Scientist: The target is barrier-to-autointegration factor: MTTSQKHRDFVGEPMGDKPVRCLAGIGEVLGQKLECRGFDKAYMVLGQFLVLKKDEDLFREWLNDICGANAKQSQDCFECLREWCDAFL
The starting antibody Fv is: VH: QVQLVQSGAEVKKPGASVKVSCKASGYDILYFLMHWVRQAPGQGLEWMGYIMFLNGKAKYNEKFKGKATMTSDTSASTAYMELSSLRSDDTAVYYCARSNIFTNLFKYWGQGTTVTVSS VL: DIVMTQSPSTLSASVGDRVTITCKASQSIIFFVAWYQQKPGKAPKLLISDSTILQSGVPSRFSGSGSGTEFTLTISSLQPDDFATYFCQQDYDRSPTFGQGTKLEIK

This is the structural model for those sequences.
């Protein structure tokens, strides 16, 4: 699996209040859908990831449900959050 | 594999009650809601409410408040809906359906339980 | 409650036809509409979420569109398997409501 520049940029520093579109796998379309459901910051999606105990299947299914993320997009987002958590939590 | 298996068909007389069950498997039920949806013969779908396994709290469609009681048994991975004071117009198919706590998207449904109320 | 009104109530069509079913919400629901297919004796099947998102395993001849108060489900080339009843559902608030249904029948 090849990590994107977006992934490397995200995991290289604390996320702060970065918008949700900064997450790997989350572009303008998915970001807008997440924002409309109240998930406008990356840390909101991190919160859900942590509530789901970092479980890959649960998180990726949720991401598909909440914004329509496909298999590639949800995989990228999951791996981005997992790596960020390994580095900073 | 997510699976919702409901209890079998019931035939009841007016004034009786019935308790329909929905057993969930293949996922961690604490992260999801279990909804109940009814469909009278030849009619559309009506949302009745949900139960949250995490806290045992239910939310009801006002139309069914007092008619339906939704409960759960987390250790048995089973949701229940009891209908009281049955009338003939309670005759319907009753479905359970799963959603996450942020959307009402019903990707998984039970097979339905037919409740028939007749004299 | 948000009322979802479907039209038509019954639609007769032939295999190969393009069909469109419309759903109108009593208030803006942004794009929070889902579409379901139901065959006799079966539970509903989710086809489309958020107005346009096709669910996994749903044929590409199904598509959805619309925002605000008006939404459509389109089947671009009707197949025998598509004769069923279709429901829209709002997913805007915590008390979901369904349209009354559209029965798609063979002409």
């Amino acid at each position: 699996m090849t990590t994107s520049q977006k992934h490397r940029d995200f995991v290289g520093e604390p996320m702060g209040d970065k918008p949700v579109r900064c997450l790997a796998g989350i572009g303008e379309v998915l970001g807008q859908k997440l924002e409309c459901r109240g998930f406008d910051k990356a840390y909101m999606v991190l919160g859900q990831f942590l509530v789901l105990k970092k479980d890959e299947d649960l998180f990726r299914e949720w991401l598909n449900d909440i914004c329509g993320a496909n298999a590639k997009q949800s995989q990228d987002c999951f791996e981005c959050l997992r790596e960020w958590c390994d580095a900073f939590l | 594999q997510v699976q919702l298996v409901q209890s079998g068909a019931e035939v009841k007389k007016p004034g009786a009650s019935v308790k329909v069950s929905c057993k969930a498997s293949g996922y961690d039920i604490l992260y999801f809601l279990m909804h109940w949806v009814r469909q009278a013969p030849g009619q559309g779908l009506e949302w009745m409410g949900y139960i949250m396994f995490l806290n045992g709290k239910a939310k009801y469609n006002e139309k069914f408040k007092g008619k339906a009681t939704m409960t759960s048994d987390t250790s048995a991975s089973t949701a229940y809906m009891e209908l009281s004071s049955l009338r003939s117009d309670d005759t319907a198919v009753y479905y359970c359906a799963r959603s996450n706590i942020f959307t009402n998207l019903f990707k998984y449904w039970g097979q339905g339980t037919t409740v028939t109320v007749s004299s | 409650d948000i009322v979802m009104t479907q039209s038509p109530s019954t639609l007769s069509a032939s295999v190969g036809d393009r069909v469109t079913i419309t759903c109108k919400a009593s208030q803006s629901i942004i794009f929070f509409v889902a579409w379901y297919q139901q065959k006799p004796g079966k539970a509903p099947k989710l086809l489309i979420s958020d107005s346009t998102i096709l669910q996994s395993g749903v044929p590409s001849r199904f598509s959805g569109s619309g925002s605000g108060t008006e939404f459509t489900l389109t089947i671009s080339s009707l197949q025998p398997d598509d004769f069923a009843t279709y429901f829209c559902q709002q997913d805007y608030d915590r008390s979901p409501t369904f349209g009354q249904g559209t029965k798609l029948e063979i002409k």
How does it sit?

Colleague: The structures and binding outcomes here are all computed, not measured. Binder residues carry H: or L: and are numbered sequentially along each chain; unprefixed residues are the target's.

H:Tyr31 lies against Val51, Leu52 and Leu58, and H:Phe102 nestles among Phe39, Gln48, Trp62 and Ile66. H:Arg98 and H:Lys107 meet the acidic patch of Glu61 and Asp65. The light chain covers Lys33, Cys36 and Arg37, with H:Thr103 also touching that arginine.

Scientist: What comes of L:F31Y with L:D50E?

Colleague: The modelled interface deteriorates sharply. In the parent, the best design so far, L:Phe31 in CDR-L1 touches Lys33 and Cys36, while L:Asp50 in CDR-L2 salt-bridges Arg37. Both replacements are conservative, yet the variant cannot be placed reliably, so the cause is unclear.

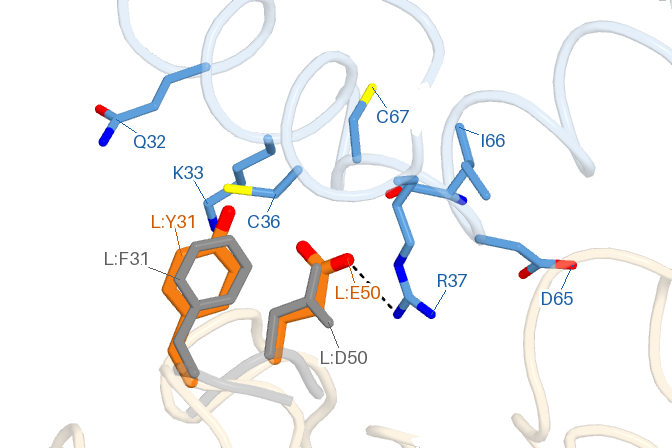
L:D50E and L:F31Y near Lys33, Cys36 and Arg37, with old side chains gray, new ones orange and target residues blue. Only one of the repeated predictions is pictured each time, with dashes for its possible hydrogen bonds; only those that persist from model to model count as bonds in the text.

Scientist: And H:N100E with L:D91T?

Colleague: That is predicted to bind far worse. H:Asn100 in CDR-H3 hydrogen-bonds to Asp65, and L:Asp91 in CDR-L3 pairs with Arg37. The new contacts are uncertain, but adding an acid beside Asp65 and removing one beside Arg37 plausibly spoils the charge match.

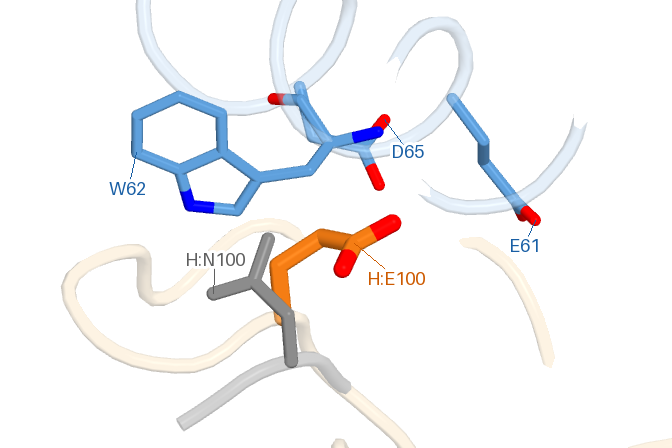
H:N100E near Glu61, Trp62 and Asp65.

Scientist: What about H:R98W with L:D50F?

Colleague: It underperforms in silico. Neutral aromatics cannot supply the parent's salt bridges from H:Arg98 to Glu61 and L:Asp50 to Arg37. That may explain it, though no dependable arrangement emerges.

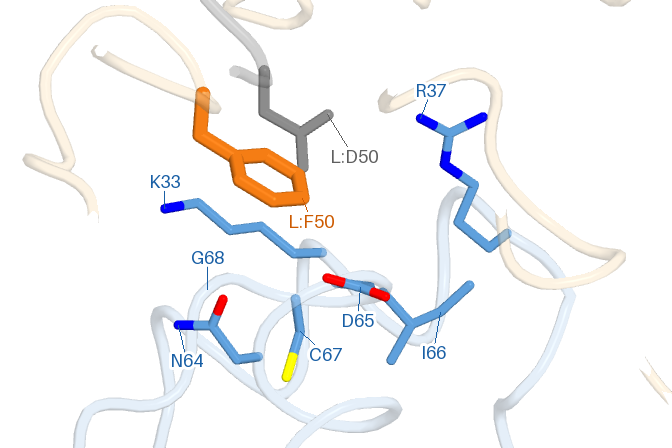
L:D50F near Lys33 and Arg37.

Scientist: How does H:L54A with L:I53T fare?

Colleague: The modelled interface improves, and this becomes the parent. In CDR-L2, L:Ile53 rests against Lys33 and Gly68, whereas threonine hydrogen-bonds to Lys33; a hydroxyl may suit that polar neighbour. Neither H:Leu54 nor H:Ala54, in CDR-H2, consistently touches the target, but the credit cannot be separated.

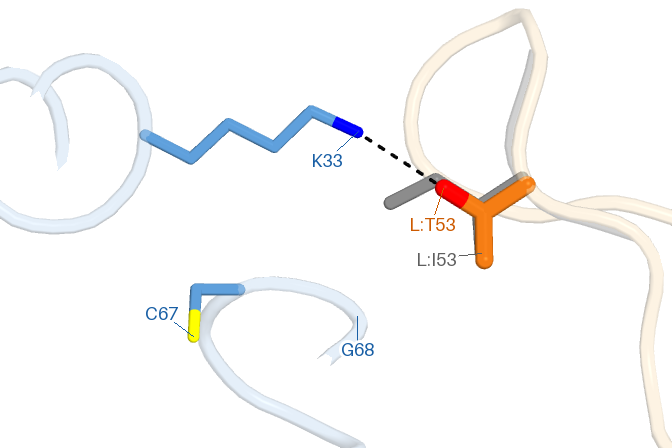
L:I53T near Lys33 and Gly68.

Scientist: And H:N100Q with H:F102T, both in CDR-H3?

Colleague: They are predicted to boost binding and are carried forward. The longer H:Gln100 keeps the Asp65 hydrogen bond and adds packing against Trp62 and Asp65. H:Thr102 trades phenylalanine's broad contact for a hydrogen bond to Trp62. Together these gains may outweigh the lost ring.

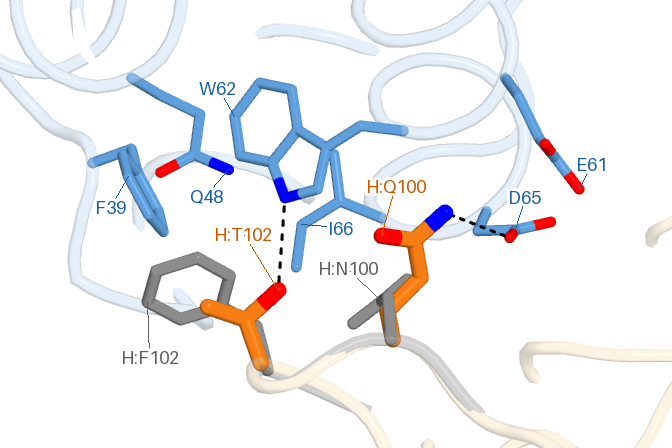
H:F102T and H:N100Q near Phe39, Trp62 and Asp65.

Scientist: What do L:D50T and L:D91R do?

Colleague: They are predicted to diminish binding greatly. Both parent aspartates salt-bridge Arg37. The variant's placement is unresolved, but removing both acids and adding a positive charge probably disfavors that arginine.

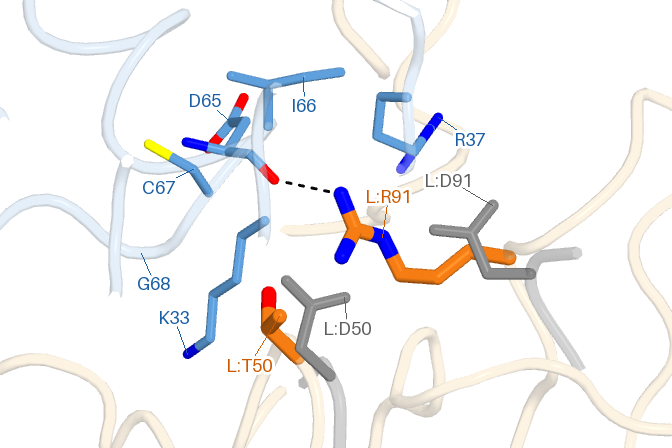
L:D50T and L:D91R near Lys33 and Arg37.

Scientist: And the trial of L:F31Y with L:F32D?

Colleague: It underperforms badly in silico. The parent's two rings cover Lys33, Cys36 and Arg37. More polar side chains may weaken that packing, though there is no trustworthy model of the new contacts.

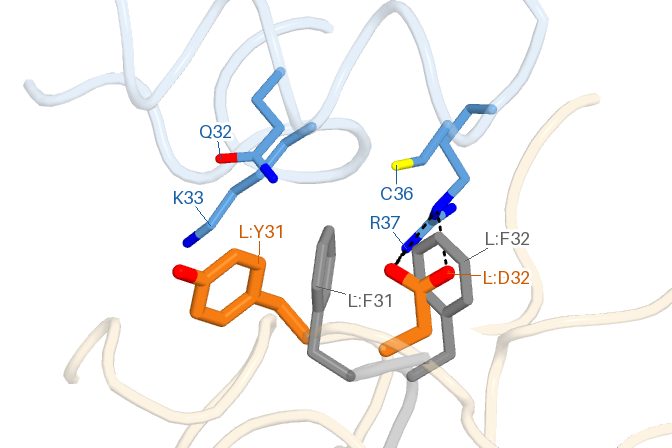
L:F31Y and L:F32D near Lys33, Cys36 and Arg37.

Scientist: How about H:T103N with L:I30N?

Colleague: The modelled interface deteriorates markedly. In CDR-H3, H:Asn103 keeps threonine's Ile66 contact and adds a hydrogen bond to the Asp65 backbone. L:Asn30, like the isoleucine it replaces, only grazes Cys36. These contacts don't explain the loss.

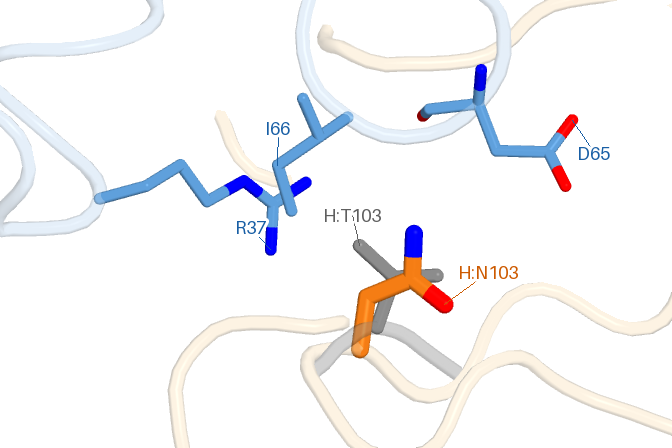
H:T103N near Arg37, Asp65 and Ile66.

Scientist: What happens with H:Q100H and H:T102L?

Colleague: The design is predicted to bind much worse. The parent residues hydrogen-bond to Asp65 and Trp62, respectively. Leucine lacks a hydroxyl and histidine may not match glutamine's reach, but the new geometry is too uncertain to confirm this.

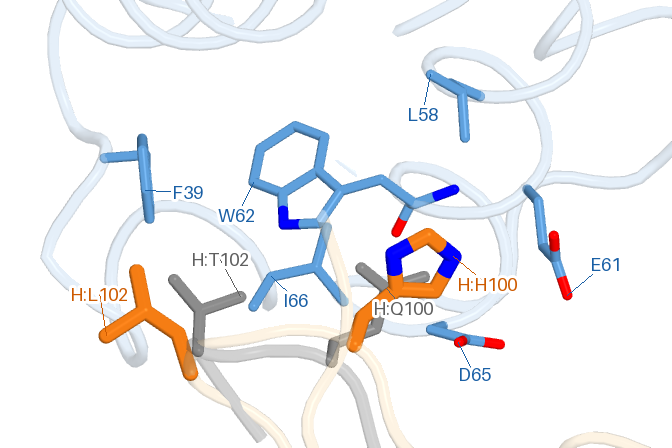
H:Q100H and H:T102L near Trp62 and Asp65.

Scientist: And H:T102W with L:D50T?

Colleague: That pair underperforms the parent in silico. H:Trp102 reaches Phe39 but gives up the Trp62 hydrogen bond. L:Thr50 hydrogen-bonds to Lys33 instead of pairing with Arg37, and L:Thr53 loses its own Lys33 bond. The new contacts apparently fail to compensate.

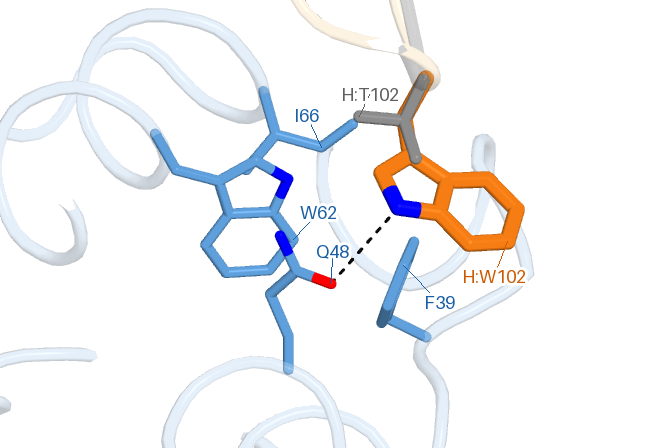
H:T102W near Phe39 and Trp62.

Scientist: What of H:T102D with H:T103W?

Colleague: Predicted binding diminishes steeply. H:Asp102 loses the Trp62 bond and finds no lasting partner, although H:Trp103 extends contact from Ile66 to Arg37 and Asp65. A charge beside the largely nonpolar Trp62 patch may be costly, as may the added bulk.

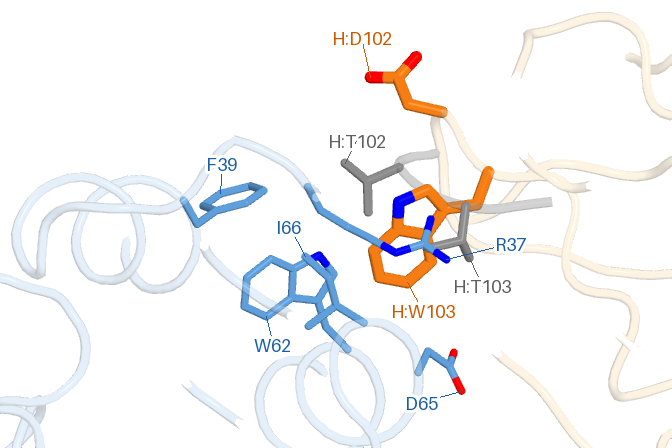
H:T103W and H:T102D near Arg37, Trp62 and Ile66.

Scientist: How do L:F31I and L:F32L fare?

Colleague: This design far outperforms the parent in silico and takes its place. L:Ile31 still touches Lys33 and Cys36, while L:Leu32 keeps Arg37 but leaves Cys36. L:Asp50 and L:Thr52 gain hydrogen bonds to Lys33, suggesting that smaller nonpolar side chains in CDR-L1 let CDR-L2 settle against the target.

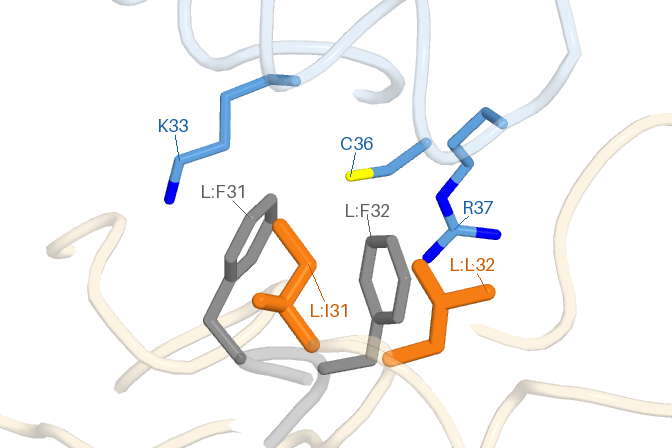
L:F31I and L:F32L near Lys33, Cys36 and Arg37.

Scientist: And H:Y31R with H:T103K?

Colleague: They are predicted to make binding far worse. In CDR-H1, tyrosine's packing against Leu52 and Leu58 gives way to an arginine near Lys53. H:Lys103 brings positive charge beside Arg37, which threonine simply touched, and the L:Asp50 salt bridge disappears. Repulsion is plausible at both sites.

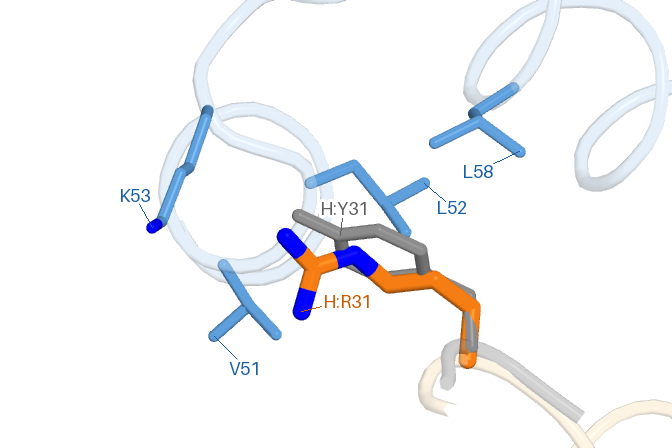
H:Y31R near Leu52, Lys53 and Leu58.

Scientist: What about H:Y31M with L:I31Y?

Colleague: The modelled interface deteriorates severely. H:Met31 keeps Leu52 but exchanges Leu58 for Lys53. L:Tyr31 retains isoleucine's partners, yet L:Ile30 loses Cys36 and L:Leu32 loses Arg37, perhaps because the ring displaces the loop. Either replacement could be responsible.

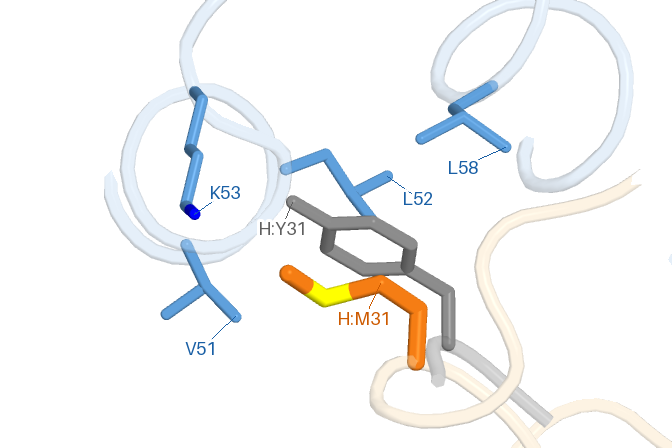
H:Y31M near Leu52, Lys53 and Leu58.

Scientist: And H:K107Y with L:D50Q?

Colleague: In silico, it underperforms by a wide margin. In CDR-H3, H:Lys107 hydrogen-bonds to Asn64 and salt-bridges Asp65, while tyrosine holds no stable contact. L:Gln50 bonds to the backbone of Asp65 and Ile66 instead of pairing with Arg37. Losing these charge pairs probably matters.

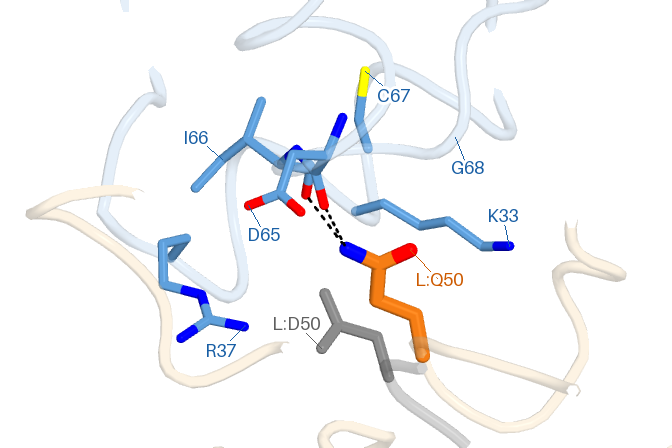
L:D50Q near Arg37, Asp65 and Ile66.

Scientist: What comes of H:L105G with L:T53Q?

Colleague: It is predicted to bind much worse. H:Leu105 only brushes Arg37 and Asp65, and glycine loses even that. L:Gln53 keeps the Lys33 bond and adds Gly68 contact, but some CDR-L1 packing disappears. Glycine might loosen CDR-H3; the direct contacts hardly explain so large a drop.

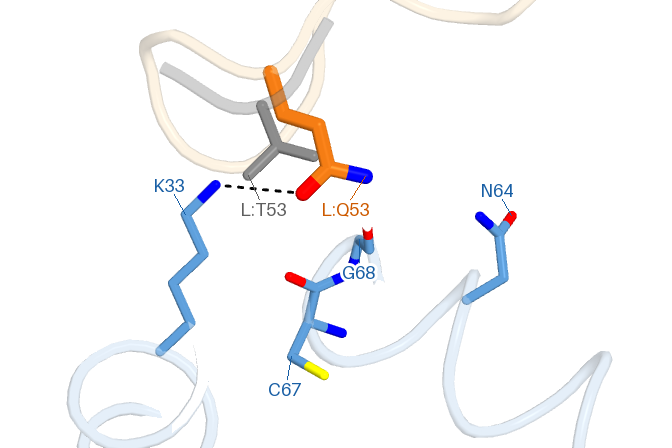
L:T53Q near Lys33 and Gly68.

Scientist: Which design is best overall?

Colleague: The one carrying H:L54A, H:N100Q, H:F102T, L:F31I, L:F32L and L:I53T. It has a confidently modelled interface and is predicted to bind far better than the start: VH: QVQLVQSGAEVKKPGASVKVSCKASGYDILYFLMHWVRQAPGQGLEWMGYIMFANGKAKYNEKFKGKATMTSDTSASTAYMELSSLRSDDTAVYYCARSQITTNLFKYWGQGTTVTVSS VL: DIVMTQSPSTLSASVGDRVTITCKASQSIIILVAWYQQKPGKAPKLLISDSTTLQSGVPSRFSGSGSGTEFTLTISSLQPDDFATYFCQQDYDRSPTFGQGTKLEIK

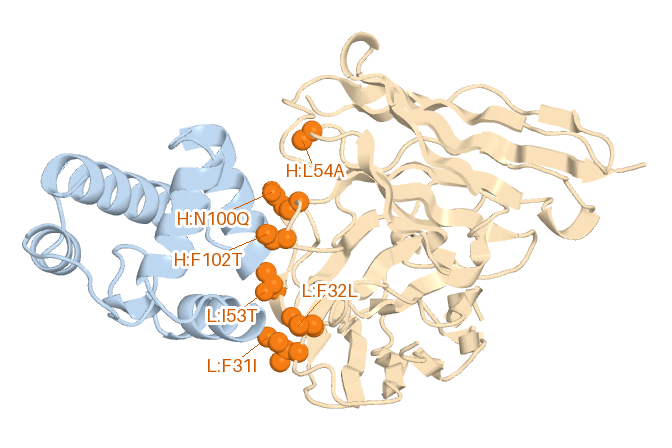
The whole final complex, with the target pale blue, the binder pale orange and side chains that differ from the start as orange spheres.

Scientist: So what does this target want from a binder?

Colleague: The predictions favor matched charges: L:Asp50 and L:Asp91 around Arg37, H:Arg98 at Glu61, and H:Lys107 at Asp65. They favor neutral hydrogen-bonding side chains too, with H:Gln100 at Asp65, H:Thr102 at Trp62, and L:Thr52 and L:Thr53 at Lys33. For packing, they prefer aromatic H:Tyr31 against Leu52 and Leu58, compact H:Thr103 beside Arg37, and aliphatic L:Ile31 and L:Leu32 along the helix bearing Lys33 and Arg37.

Because replacements come in pairs, each individual preference is an inference. With that caution, the predictions argue against removing salt bridges, placing like charges near Arg37, Lys53 or Asp65, and putting tyrosine in place of L:Ile31.